User: What is the target?

Model: It is a NERD domain-containing protein from Bacillaceae, and the sequence may cover just one domain of it.

User: Here is the target: MNGIVLLNPNLPIGQLQQKESLLFQKMLVYKLVDEWKVEIIKLNPYQIHEYYTIPHALLYDLKTKRNGMVDYLLLYSFKAVIRFQYIYPEKWVELESFFSKTVSVEQIERGGSEIIL

And the starting minibinder, of 80 residues: NEEEVEEKVYDSWEEMMEDAERLLEMAKKISNPKVSKFYQRIARVFKKLIRRRERQGASPKDKGLRRVLNKFRQAVEAAQ

Computed backbone of the complex, before any changes:
Amino acid sequence: MNGIVLLNPNLPIGQLQQKESLLFQKMLVYKLVDEWKVEIIKLNPYQIHEYYTIPHALLYDLKTKRNGMVDYLLLYSFKAVIRFQYIYPEKWVELESFFSKTVSVEQIERGGSEIIL
Amino acid sequence: NEEEVEEKVYDSWEEMMEDAERLLEMAKKISNPKVSKFYQRIARVFKKLIRRRERQGASPKDKGLRRVLNKFRQAVEAAQ
């Protein structure tokens, strides 16, 4: 199984500051990556981190550097992409179409009942 | 697991394109003009994605595009 991680440094999580929010999201998502033995794909060889924080950049790389499907889009929470999805619904549709499944750690921990599209 | 009982499975790119075209026509019939224009725009995005994926040699059985098209179908049908 392979996947790509998308995090949102601006996602508010309780009273965590921006840096702490990103670290928290990263820790929980990469715990899932390890548990599920997901191979993380690097689309861009100049990528400093193995994760994305900008949905536009991920979409650009998917369109220009990927020839095939990816198994998982890995998020901490669907809230991390709500603003992008609301502002750019056409781009979100295209982005999500590259993935067999979008996975939210928060949703898995809650039992999977709160899905926002 | 196969609890996606409402999800349409496509045997060909032609079948998928026909469904996207049907959804575009359904979107044109939505009475709220703002909602109608929005869903028409999304339907045209699907037509473009389908053509691109066919040119790339992808399978119409790949879950990504099928899943999001089925979600869109449900939204268009609910807006009728």

Where do they meet?

Model: The binder's second and third helices lie against a mostly helical stretch of the target, from Pro89 to Phe98, and the loop after it. There, nonpolar Pro89 and Val93 sit among acidic Glu90, Glu94 and Glu96. Every structure and outcome here is computed, not measured.

User: Taking that design as the parent sequence, what does Leu49→Gly do?

Model: The binder's Leu49, in helix 2, rests against the target's Glu94. With the swap, the candidate is less likely to bind, by the model, and has no reliable placement. Glycine probably costs both the side-chain packing and some helix stability.

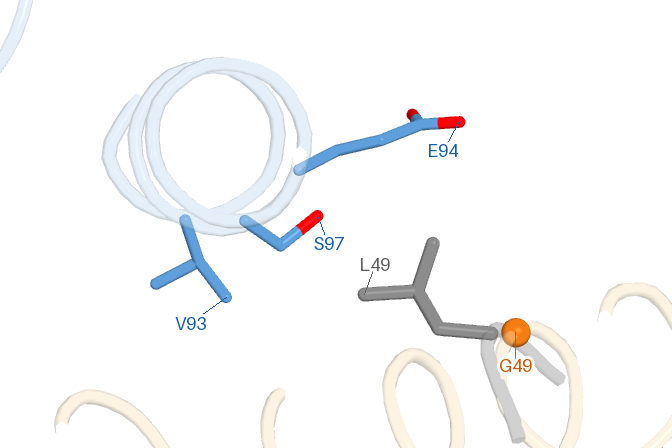
Leu49→Gly overlaid on the parent's pose near Val93, Glu94 and Ser97, with the old side chain gray, the new residue orange and target residues blue. Dashes in these pictures mark polar contacts in a single prediction; the text follows the consensus of the predictions, so the two can differ.

User: What about Arg41→Glu?

Model: Arg41, also in helix 2, forms a salt bridge with the target's Glu90. Reversing its charge is predicted to be very harmful, and no convincing complex emerges. An attraction has presumably become a repulsion.

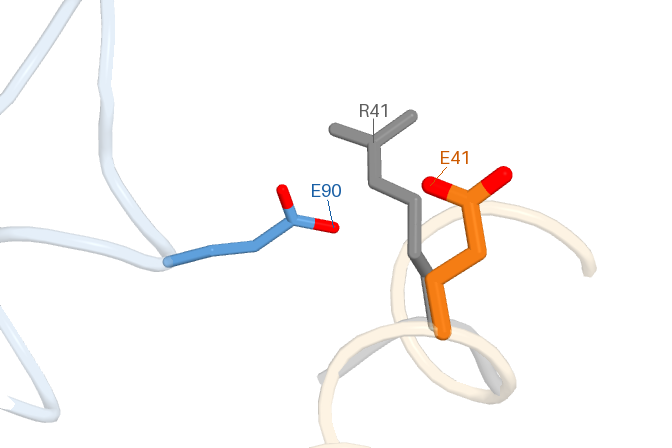
Arg41→Glu overlaid on the parent's pose beside the target's Glu90.

User: And Asp62→Lys?

Model: Asp62, in the binder's loop before helix 3, leans on the target's Met69. The swap is predicted to be harmful, leaving the binder's position uncertain. That contact hardly explains it, though aspartate may help shape the loop. The parent sequence is still the starting design.

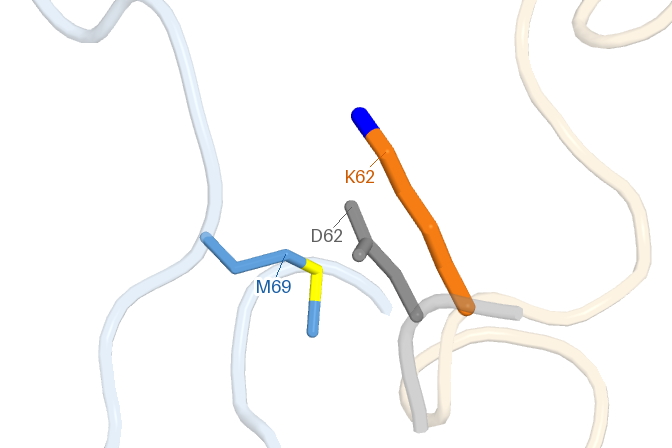
Asp62→Lys next to the target's Met69.

User: How does Met17→Glu/Phe38→Arg/Arg67→Asn fare?

Model: Met17, in helix 1, has no lasting target contact. Phe38, in helix 2, lies on the target's Pro89. Arg67, in helix 3, hydrogen-bonds to the target backbone at Glu96, Phe99 and Ser100, pairs with Glu96's charge and rests on Lys101.

This candidate is more likely to bind, by the model, and becomes the parent sequence. Glu17 still makes no steady contact. Arg38 keeps Pro89 and adds a hydrogen bond to the target's Tyr86 backbone, Asn67 only grazes Ser100, and the binder's Val68 now reaches the target's Val93. No single swap can take the credit, but Arg67's network appears dispensable in this combination.

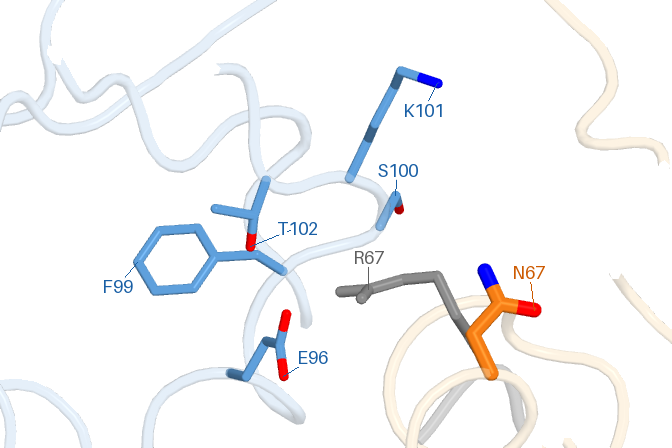
Arg67→Asn near the target's Glu96, Phe99, Ser100, Lys101 and Thr102.

User: What happens with Phe46→Leu?

Model: Phe46, in helix 2, sits against the target's Val93. The swap is predicted to be helpful and is carried forward. Leucine keeps that contact, while the binder's Ile42 gains Val93 and its Arg41 gains Pro89, although its Leu65 stops packing against Ser97. A smaller nonpolar side chain may let the helix settle closer.

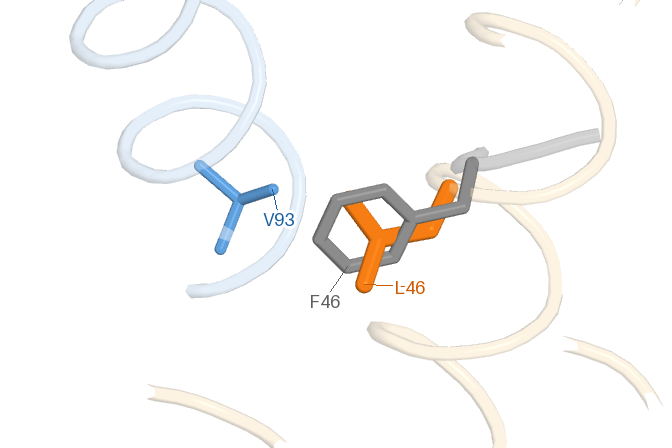
Phe46→Leu against the target's Val93.

User: And Glu3→Gly?

Model: Glu3, in a loop near the binder's N-terminus, has no regular contact with the target. The prediction is essentially unchanged, so the parent sequence stays. Glycine makes no contact either, as expected away from the interface.

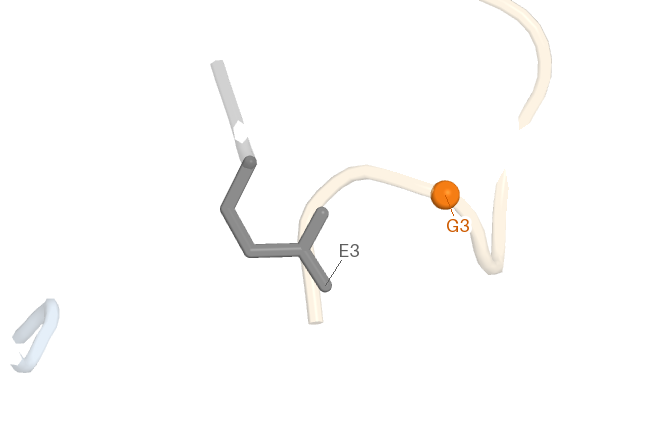
Glu3→Gly with the old binder overlaid on the new pose and no target residue close enough to draw.

User: What does Val45→Phe do?

Model: Val45, in helix 2, touches the target's Glu90. By the model, the candidate is more likely to bind, and it takes over as the parent sequence. Phe45 spans the target's Glu90, Val93 and Glu94, while the binder's Ile42 gives up Val93. The broad ring probably covers both the valine and the nonpolar stems of the glutamates.

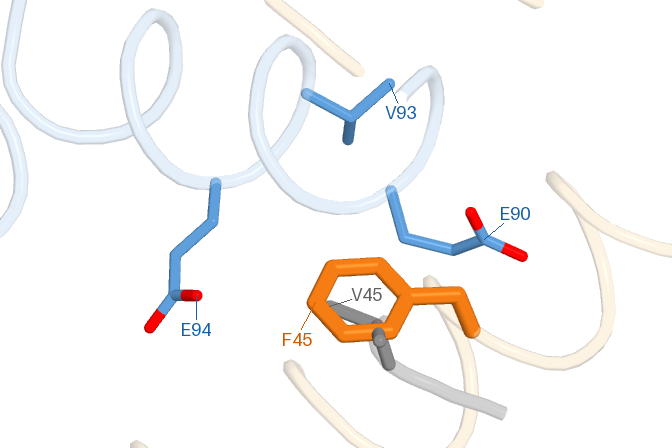
Val45→Phe beside the target's Glu90, Val93 and Glu94.

User: How about Phe45→Met?

Model: This replaces the ring lying across the target's Glu90, Val93 and Glu94. The candidate is much less likely to bind, by the model. Methionine keeps the glutamates but misses Val93, and the binder shifts, its Arg38 no longer packing against Tyr86 nor its Arg53 against Phe98. A slim, flexible chain seems a poor substitute for the ring.

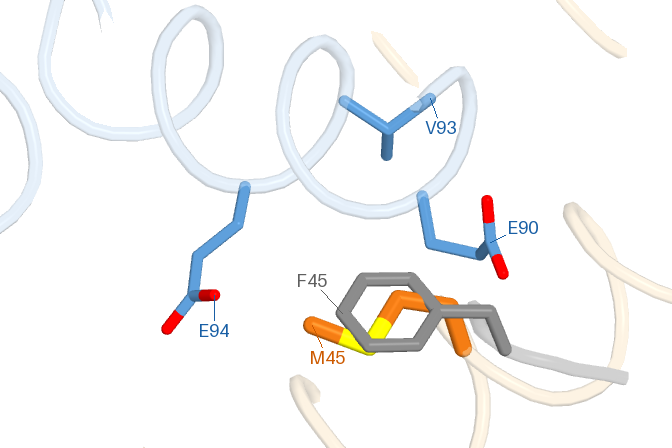
Phe45→Met beside the target's Glu90, Val93 and Glu94.

User: And Phe45→Ile?

Model: The same ring and its contacts are at stake. This swap is predicted to be very harmful. Isoleucine touches the target's Pro89, Glu90 and Val93 but not Glu94. The binder's Arg38 and Ile42 both leave Pro89, and Arg38 loses its hydrogen bond to Tyr86. Being nonpolar is apparently not enough: of the residues tried here, only phenylalanine reaches Val93 and both glutamates. It stays.

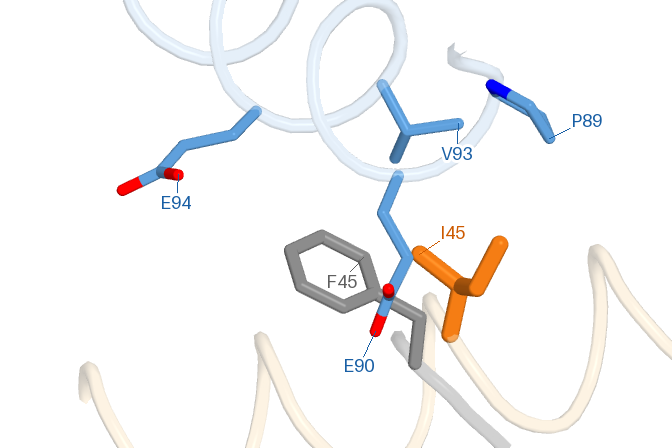
Phe45→Ile near the target's Pro89, Glu90, Val93 and Glu94.

User: What about Lys37→Ala?

Model: Lys37 is in helix 2 but makes no steady target contact. Trimming it is predicted to be harmless, with no gain, so it is not adopted. Alanine makes no contact either, and suits a helix.

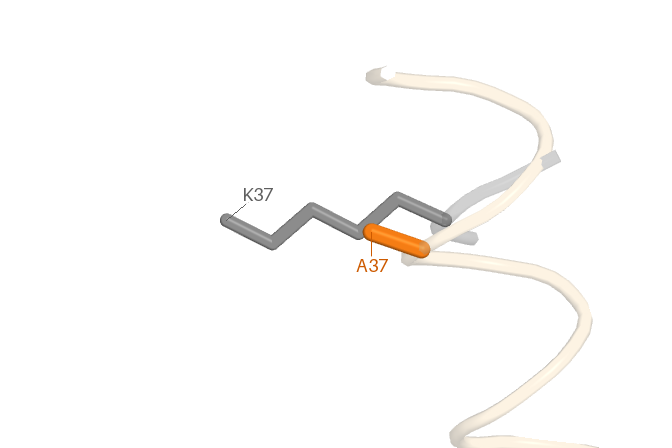
Lys37→Ala, with no target residue close enough to draw.

User: How does Leu49→Tyr/Asp62→Phe/Lys71→Leu fare?

Model: Leu49 rests on the target's Glu94, Asp62 on its Met69, and Lys71, in helix 3, forms a salt bridge with its Glu96. Together the swaps are predicted to be very harmful, and no dependable pose results. The rings may crowd the interface or disturb the loop, and leucine cannot make the salt bridge, but the blame cannot be divided.

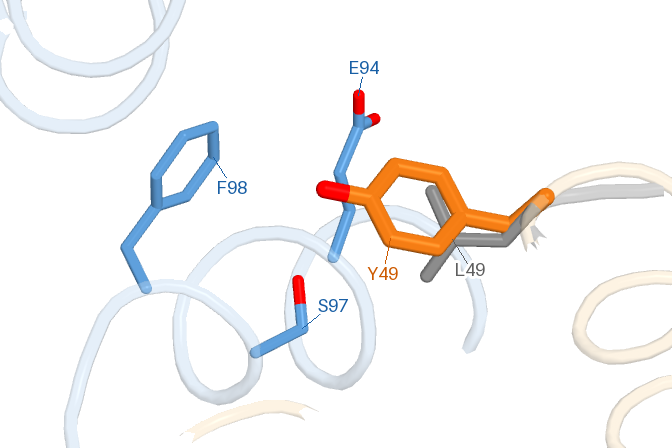
Leu49→Tyr overlaid on the parent's pose near the target's Glu94, Ser97 and Phe98.

User: And Gly64→Glu?

Model: Gly64, in helix 3, lightly brushes the target's Met69, Glu96, Ser97 and Phe99. The model makes this candidate far less likely to bind and cannot place it with confidence. There is probably little room for a side chain, and this one brings negative charge near Glu96.

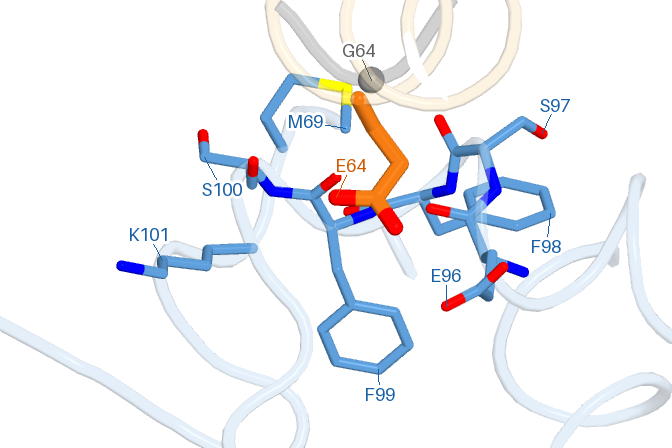
Gly64→Glu overlaid on the parent's pose near the target's Met69 and Glu96 through Lys101.

User: What does Leu46→Met do?

Model: Leu46 lies against the target's Val93. The swap is predicted to be neutral, and the parent sequence keeps leucine. Methionine makes the same contact, suggesting that either medium-sized nonpolar chain fits where phenylalanine is a little bulky.

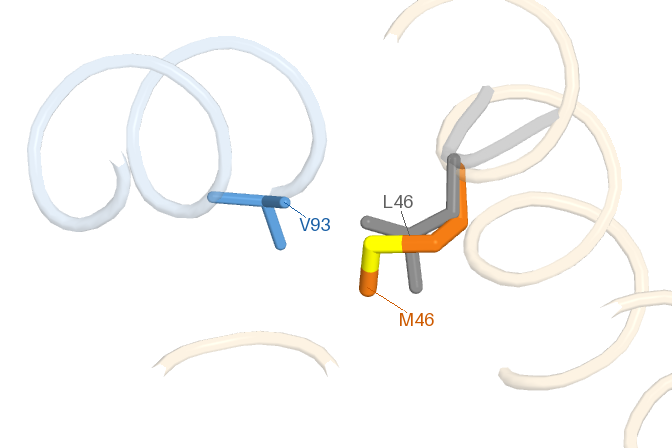
Leu46→Met against the target's Val93.

User: And Val68→Leu?

Model: Val68, in helix 3, nestles against the target's Val93, Glu96 and Ser97. Leucine is predicted to be very harmful, with no trustworthy pose. Its longer side chain may overfill a snug space and hold the helix off the target.

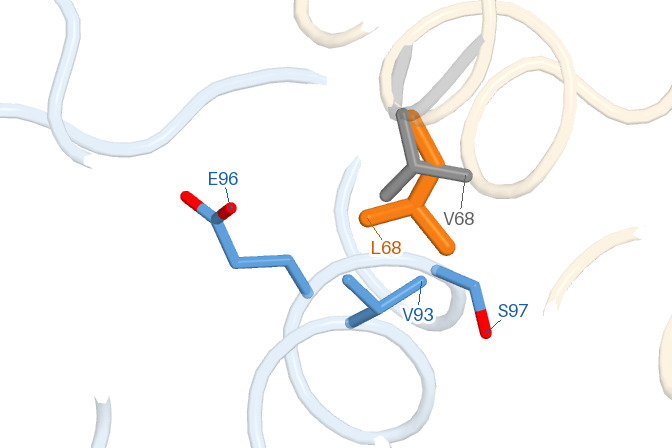
Val68→Leu overlaid on the parent's pose near the target's Val93, Glu96 and Ser97.

User: What about Arg53→Met?

Model: Arg53, in helix 2, hydrogen-bonds to the target's Ser97 and lies against its Phe98. The candidate is less likely to bind, by the model. Methionine holds no steady contact, and the binder's Leu49 loses Glu94 too. Arginine's polar tip probably anchors this end of the helix.

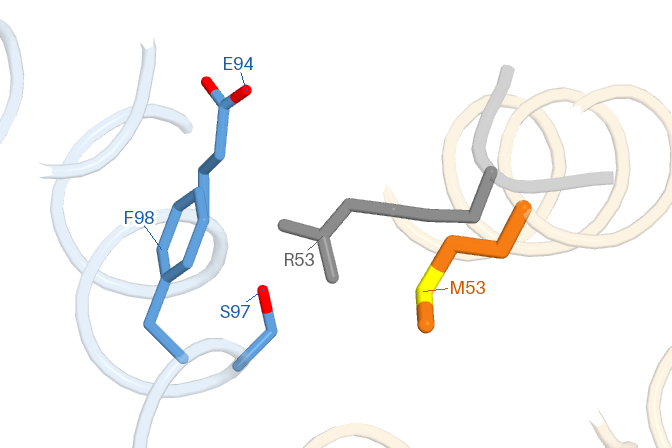
Arg53→Met near the target's Glu94, Ser97 and Phe98.

User: How does Arg38→Ile fare?

Model: In the parent sequence, Arg38 hydrogen-bonds to the target backbone at Gln85 and Tyr86 and rests on Tyr86 and Pro89. The swap is predicted to be harmless, though no better, and is not kept. Yet isoleucine has no lasting target contact, so those interactions seem to add little, and Arg38 may not explain the earlier gain from the combined swaps.

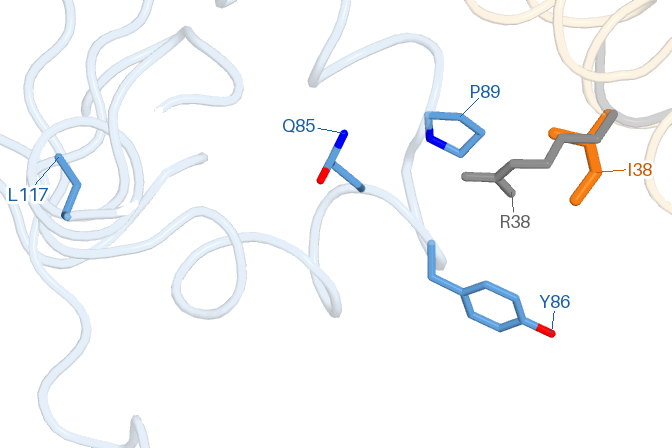
Arg38→Ile near the target's Gln85, Tyr86, Pro89 and Leu117.

User: And Asp62→Ile?

Model: Asp62 still leans on the target's Met69. With isoleucine, the candidate is much less likely to bind, by the model, and has no settled placement. Both positive and nonpolar replacements fare poorly, so aspartate may be supporting the turn into helix 3, though the contacts do not show this.

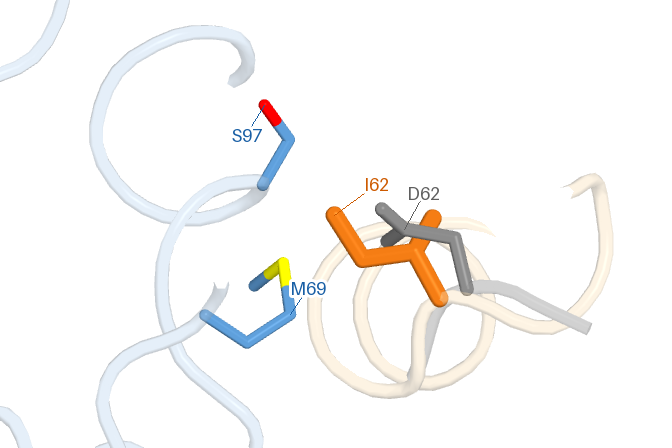
Asp62→Ile overlaid on the parent's pose near the target's Met69 and Ser97.

User: Which design comes out best overall?

Model: The one carrying Met17→Glu/Phe38→Arg/Val45→Phe/Phe46→Leu/Arg67→Asn. By the model, it is far more likely to bind than the starting design, and its interface is confidently predicted.

Its sequence is: NEEEVEEKVYDSWEEMEEDAERLLEMAKKISNPKVSKRYQRIARFLKKLIRRRERQGASPKDKGLRNVLNKFRQAVEAAQ

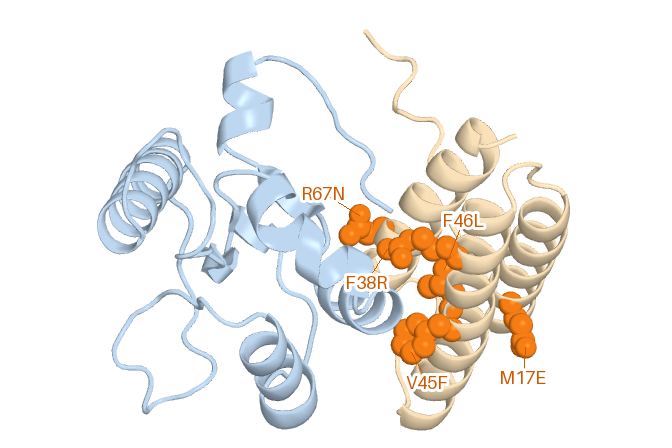
The whole final complex, with the target pale blue, the binder pale orange and side chains that differ from the start as orange spheres.

User: So what does this target want from a binder?

Model: The predictions favor closely fitted nonpolar packing around the target's Val93. On the binder, that means a phenylalanine ring at 45, leucine or methionine at 46 and a compact valine at 68, with Leu49 against the target's Glu94.

Around that core, they favor the binder's Arg41 facing Glu90 and its Arg53 reaching Ser97 and Phe98. Its Arg52 and Lys71 also form salt bridges, with Glu94 and Glu96, though neither is tested alone. Binder positions 62 and 64 are best left as aspartate and glycine, while 3, 37 and 38 tolerate the swaps tried.

The predictions argue against acidic side chains facing the target's glutamates, extra bulk at binder positions 64 and 68, glycine at 49, and trading the ring at 45 for a slimmer or branched chain.